The starting design is a 94-residue minibinder that sits against a largely helical, acidic surface of its target, a coil containing protein.

Target sequence: MPKVYHVKARKDYPNFGIKKGDQHYTWTLKTGPRTSREFRQIAPPRRSQLTTSEFLSTVYDLEDRLASVDNEDDARSLVDELNQLADEQDDKLSNMPEGLKQGPTGQQIEARAEGCREAANEIESLLDNHADEDDWEDTMHQVREVVINYE

Starting binder sequence: MKISDIKFEAVPKYHERLRRLARYYRRKGLEAGLVEVEYEGKRYYAFAVQNKKGKVNVFGIWKITPDGEAVRASFREYREVREYVIEKLERESQ

The binder's first helix lays Tyr24 and Tyr25 against target Leu126, flanked by salt bridges from binder Arg17 and Lys28. Its third strand brings Asn57 and Phe59 to target Ser125. Binder Arg72, in a loop, pairs with target Glu114 and Glu118, while the second helix reaches target Asp90, Arg117 and Asn121.

All structures and effects here come from comparing computed models, not from measurements. Each variant is made from the best design so far, called the parent sequence, and judged against it.

## Variant 1

What is the verdict on Tyr25Lys with Ser74Thr: tighter, looser or the same predicted binding?

Result: Much looser, by prediction. In the parent sequence, Tyr25 rests on target Leu126 and Asn129 and hydrogen-bonds to Ser125, while binder Ser74 only grazes target Glu110. The variant has no reliable bound structure. Losing the ring is a plausible cause, though the replacements are not tested separately.

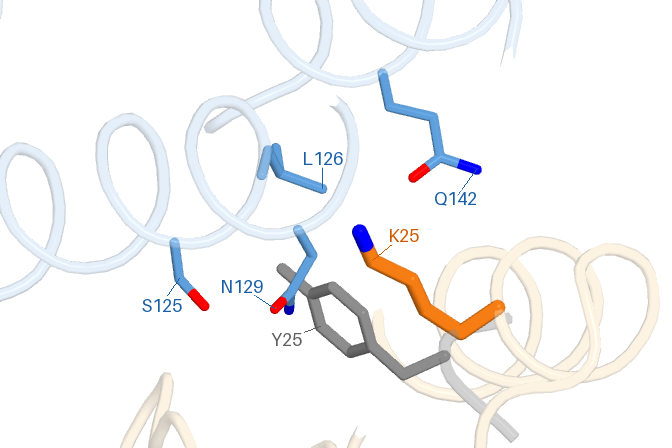
Tyr25Lys, with the old side chain in gray, the new one in orange, and target Ser125, Leu126, Asn129 and Gln142 in blue. Dashes in these pictures mark polar contacts in a single prediction; the text counts only contacts that most of the models share.

## Variant 2

After Tyr24Gln and Phe59Arg, is the binder expected to bind more or less avidly?

Result: Far less avidly, the model suggests. Binder Tyr24 ordinarily covers target Leu126 and Gln142, and binder Phe59 covers target Asn121, Glu122 and Ser125. Two broad rings become flexible polar chains, which may explain why the variant cannot be placed with confidence.

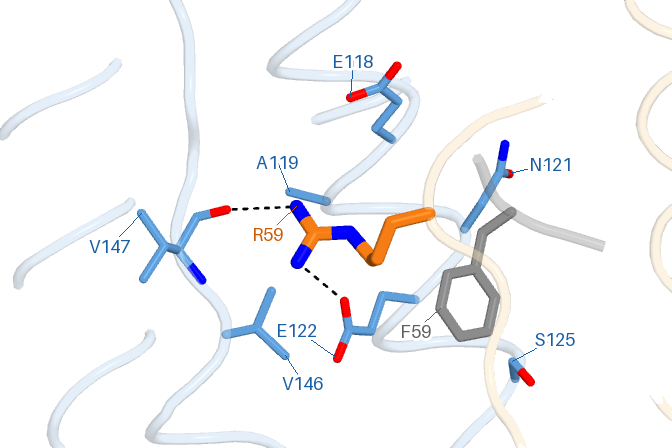
Phe59Arg near target Asn121, Glu122 and Ser125.

## Variant 3

In the computational model, do Tyr24Phe and Phe75Asn tighten or loosen the complex?

Result: They tighten the modelled complex, and both are carried forward. Binder Phe24 keeps target Leu126 and Gln142 and adds Asp138, so the hydroxyl seems dispensable. On the binder's second helix, Phe75 lay against target Asp90 and Arg117. Asn75 instead hydrogen-bonds to Asp90, touches target Glu114 and retains a backbone hydrogen bond to Glu110. An amide may suit these acidic surroundings better, but either replacement could supply the gain.

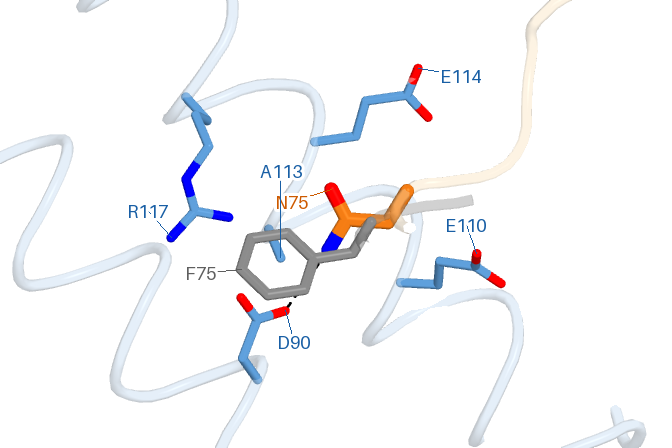
Phe75Asn among target Asp90, Glu110, Glu114 and Arg117.

## Variant 4

Is the variant with Lys55Arg and Ala73Glu likely to gain or lose affinity?

Result: It is predicted to lose a great deal, and no dependable docking emerges. In the parent sequence, Lys55 on the third strand pairs with target Asp128, and loop residue Ala73 brushes target Glu114. Arginine preserves the charge, so repulsion between the new glutamate and Glu114 is a reasonable, unproven explanation.

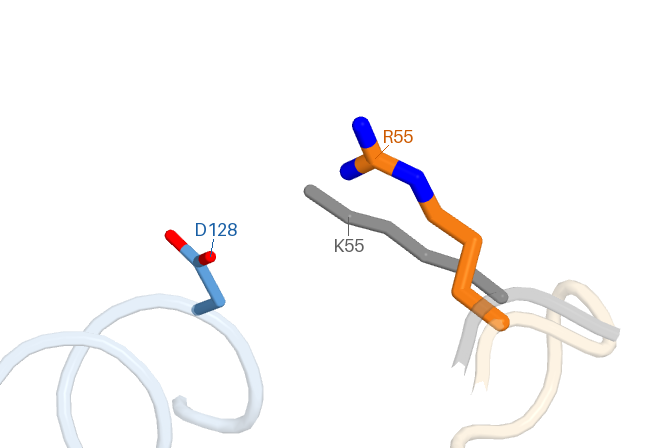
Lys55Arg beside target Asp128.

## Variant 5

Is Arg20Asn with Leu30Asn predicted to be affinity-enhancing, affinity-reducing or neutral?

Result: Strongly affinity-reducing in the model. On the binder's first helix, Arg20 forms a salt bridge with target Glu145, whereas the shorter, neutral Asn20 scarcely reaches target Gln142. Binder Asn30 exchanges leucine's packing against target Asn129 for a hydrogen bond. Meanwhile binder Asn57 loses its own bond to Asn129, and binder Asn75 its backbone bond to target Glu110. The new bond apparently cannot repay these losses.

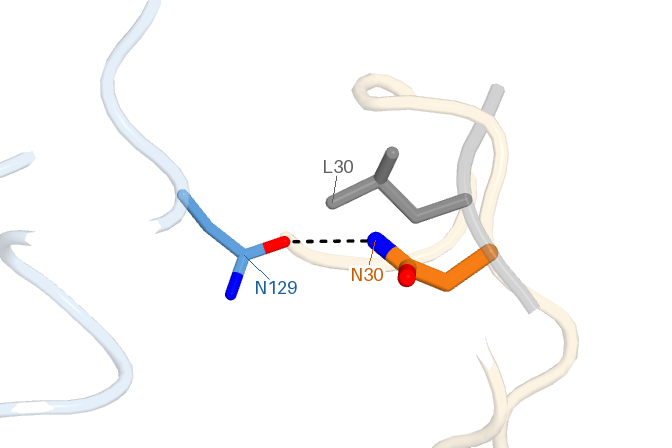
Leu30Asn beside target Asn129.

## Variant 6

Do Tyr25Asp, Ser74Ala and Tyr78Phe give tighter, looser or the same computed binding?

Result: Much looser, as computed, with no trustworthy bound arrangement. Binder position 25 again loses the ring that covers target Leu126, this time for a negative charge near an acidic surface. Binder Tyr78, which leans on target Glu118 and hydrogen-bonds to Asn121, loses its hydroxyl. Either may matter more than trimming the binder's lightly engaged Ser74.

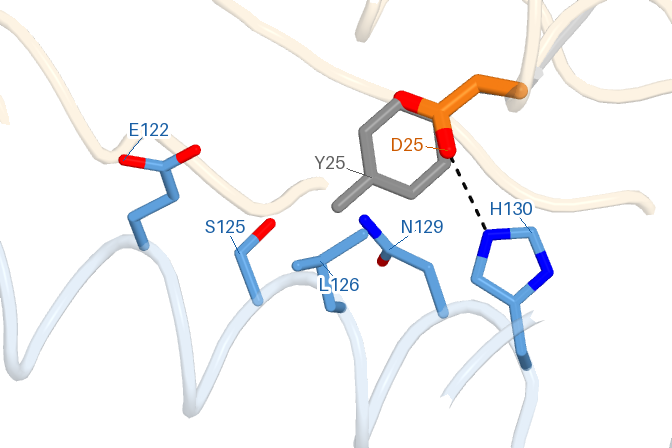
Tyr25Asp near target Glu122, Ser125, Leu126 and Asn129.

## Variant 7

With Lys28Asp and Phe59Arg, should the binder hold the target more or less avidly?

Result: Far less avidly, by prediction, and its placement becomes uncertain. Lys28Asp reverses a charge that pairs with target Asp135, while Phe59Arg removes the ring lying across target Asn121, Glu122 and Ser125. Both variants containing Arg59 fare badly, suggesting that nearby acids do not make every site suitable for arginine, although neither isolates it.

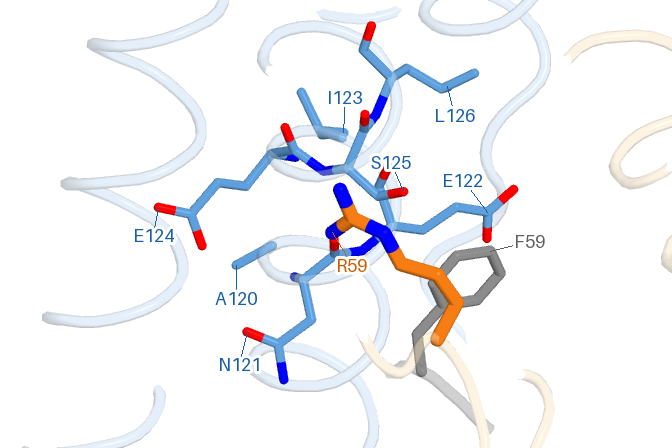
Phe59Arg, laid onto the earlier design's pose, near target Asn121, Glu122 and Ser125.

## Variant 8

Do Lys28Leu and Tyr78Asp tighten or loosen the modelled complex?

Result: They greatly loosen it in the model. No convincing complex is found, so the old contacts are the only guide. Leucine cannot reproduce the salt bridge from binder Lys28 to target Asp135, and binder Asp78 would put an acid where a ring meets target Glu118.

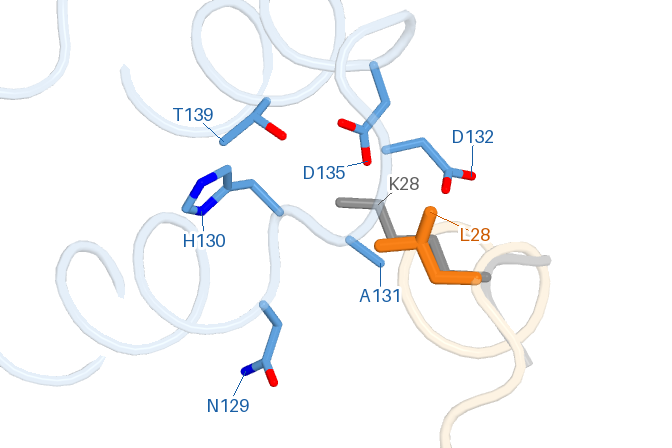
Lys28Leu, superimposed on the earlier design's pose, near target Asn129, Asp132 and Asp135.

## Variant 9

Is affinity likely to rise or fall with Tyr25Phe, Ser74Thr and Arg79Met?

Result: It is predicted to rise, and all three join the parent sequence. Binder Phe25 gives up tyrosine's hydrogen bonds but sits against target Ser125, Leu126 and Asn129. Binder Thr74 makes fuller contact with target Glu110, and binder Tyr78 now reaches target Glu114.

On the binder's second helix, Arg79 paired with target Asp90 but lay near the like charge of target Arg117. Met79 rests against Arg117, perhaps relieving repulsion. No replacement can claim sole credit, but Thr74's presence here points to Tyr25Lys as the problem in variant 1.

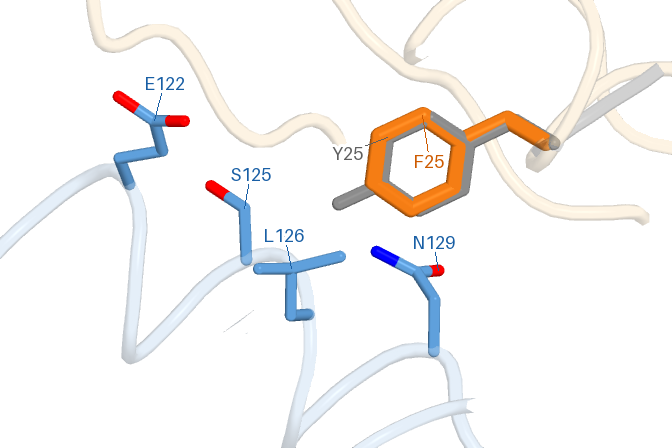
Tyr25Phe against target Ser125, Leu126 and Asn129.

## Variant 10

Would the model class Phe25Ala with Leu30Gly as affinity-enhancing, affinity-reducing or neutral?

Result: Sharply affinity-reducing, by prediction, leaving no well-defined binding geometry. Both original side chains touch target Asn129, and Phe25 also covers target Ser125 and Leu126. Cutting them back probably strips this patch of its packing.

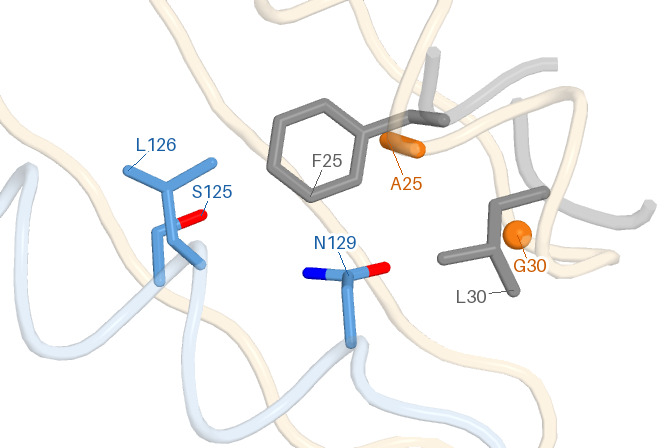
Phe25Ala and Leu30Gly near target Ser125, Leu126 and Asn129.

## Variant 11

What is the verdict on Ile6Ser with Tyr14Arg: tighter, looser or unchanged modelled binding?

Result: Tighter, as modelled, and both are kept. Binder loop residue 14 leaves target Asn149 and, as arginine, forms salt bridges with target Glu118 and Glu122. A few packing contacts shift or disappear elsewhere. Binder position 6 has no consistent target contact before or after, so charge pairing is the likelier explanation, though it is not isolated.

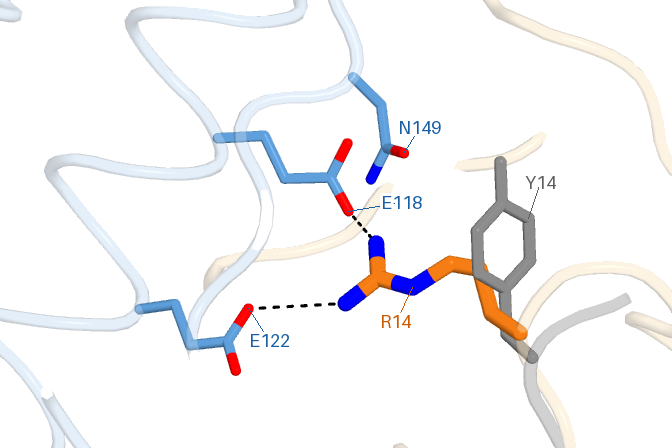
Tyr14Arg with target Glu118, Glu122 and Asn149.

## Variant 12

After Arg20Glu, Phe25Tyr and Asn57Gln, is binding expected to be more or less avid?

Result: Much less avid, the prediction suggests. Binder Tyr25 recovers its hydrogen bonds, and binder Gln57 bonds to target Ser125, Asp128 and Asn129. However, binder Glu20 trades the salt bridge with target Glu145 for a hydrogen bond to Gln142, and binder Met79 loses touch with target Arg117. The charge reversal may outweigh the added bonds.

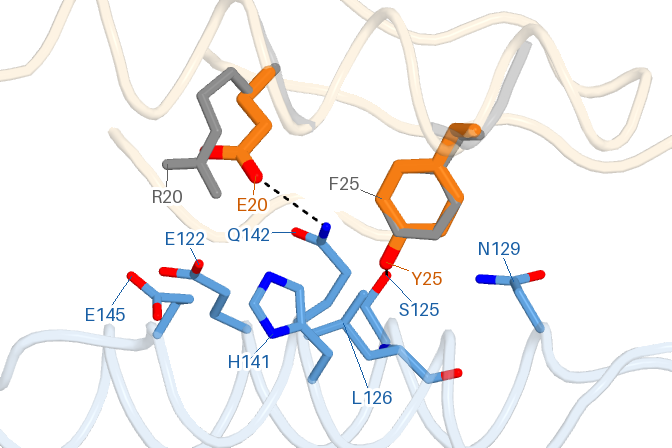
Phe25Tyr and Arg20Glu with target Ser125, Leu126, Gln142 and Glu145.

## Variant 13

Is the computed complex tightened or loosened by Lys28Arg, Leu30Val and Phe59Met?

Result: The computed complex loosens greatly. Binder Lys28, by now bonded to target Asp134 and the Asn129 backbone, becomes an arginine that pairs with target Asp138. Binder Val30 still touches Asn129, while binder Met59 keeps target Glu122 but exchanges Asn121 for Ser125. Binder Arg72 also loses its bond to the backbone of target Glu151. These modest shifts do not readily explain so large a drop.

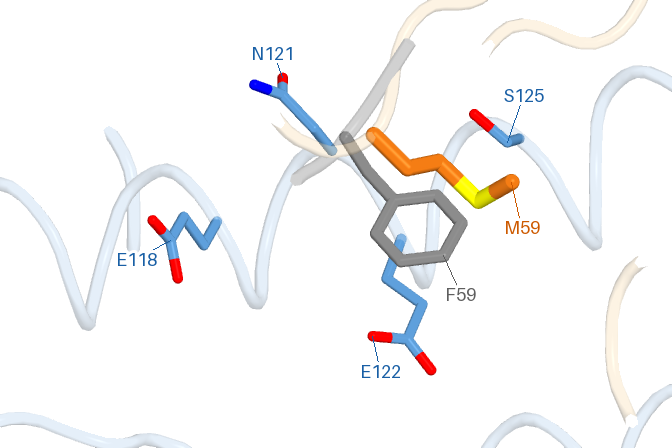
Phe59Met near target Asn121, Glu122 and Ser125.

## Variant 14

Is the variant with Lys28Arg and Arg72Asp likely to gain or lose affinity?

Result: It is expected to lose affinity, clearly though less severely than variant 13. Binder Arg72 pairs with target Glu114 and hydrogen-bonds to the backbones of Ala111, Asn149 and Glu151. The short, acidic Asp72 makes no lasting contact. Binder Arg28 bridges to target Asp135 and Asp138 instead of Asp134, which may partly compensate.

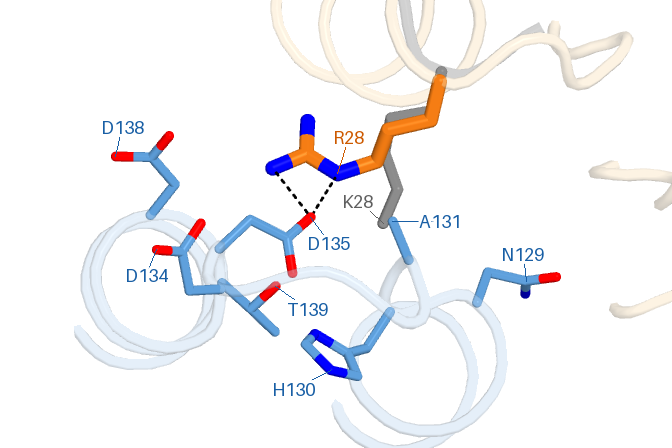
Lys28Arg near target Asp134, Asp135 and Asp138.

## Variant 15

Are Arg17Gln and Arg72His together predicted to enhance affinity, reduce it or be neutral?

Result: They are predicted to reduce it greatly. Binder Arg17 forms salt bridges with target Glu122 and Glu145 and hydrogen-bonds to Gln142, whereas glutamine only skims the surface. Binder His72 hydrogen-bonds to target Glu114 but lacks arginine's bonds to the target backbone. Losing both charge and reach probably accounts for the decline.

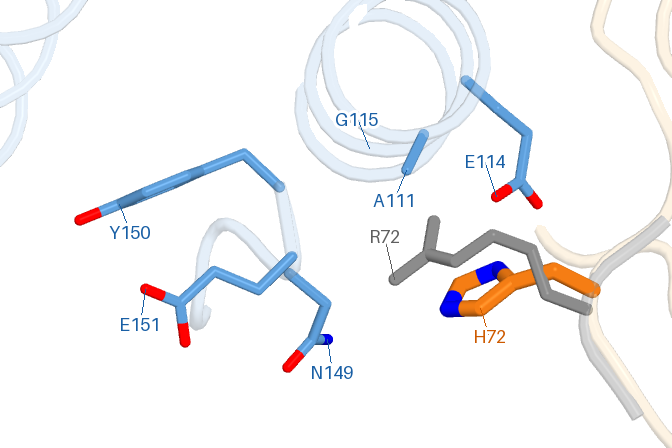
Arg72His near target Ala111, Glu114, Asn149 and Glu151.

## The resulting design

Variant 11 is the best overall, with far better predicted binding than the start. It carries Ile6Ser, Tyr14Arg, Tyr24Phe, Tyr25Phe, Ser74Thr, Phe75Asn and Arg79Met.

Final binder sequence: MKISDSKFEAVPKRHERLRRLARFFRRKGLEAGLVEVEYEGKRYYAFAVQNKKGKVNVFGIWKITPDGEAVRATNREYMEVREYVIEKLERESQ

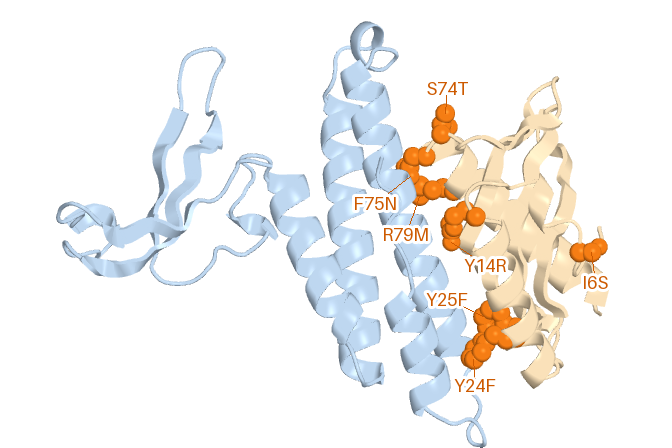
The whole final complex, with the target in pale blue, the binder in pale orange and side chains that differ from the start as orange spheres.

## What does this target want from a binder?

The predictions favor aromatic packing surrounded by positive charges, although every positional preference is inferred from combined replacements. Binder Phe24, Phe25 and Phe59, helped by Leu21 and Leu30, cover the target helix from Asn121 to Asn129, where binder Asn57 adds hydrogen bonds. The rings at 24 and 25 appear to need no hydroxyl.

Long, basic side chains suit the surrounding acids. Binder Arg14, Arg17 and Arg20 share target Glu118, Glu122 and Glu145, binder Lys28 meets an aspartate cluster, and binder Arg72 links target Glu114 with nearby backbone. On the second helix, the models favor a small polar Asn75 by target Asp90, an aromatic Tyr78, and a neutral Met79 by target Arg117.

They disfavor small or charged replacements for the central rings, neutralizing or reversing the basic anchors, and adding acids opposite target acids. Even conservative replacements deserve caution, and extra hydrogen bonds alone do not ensure better predicted binding.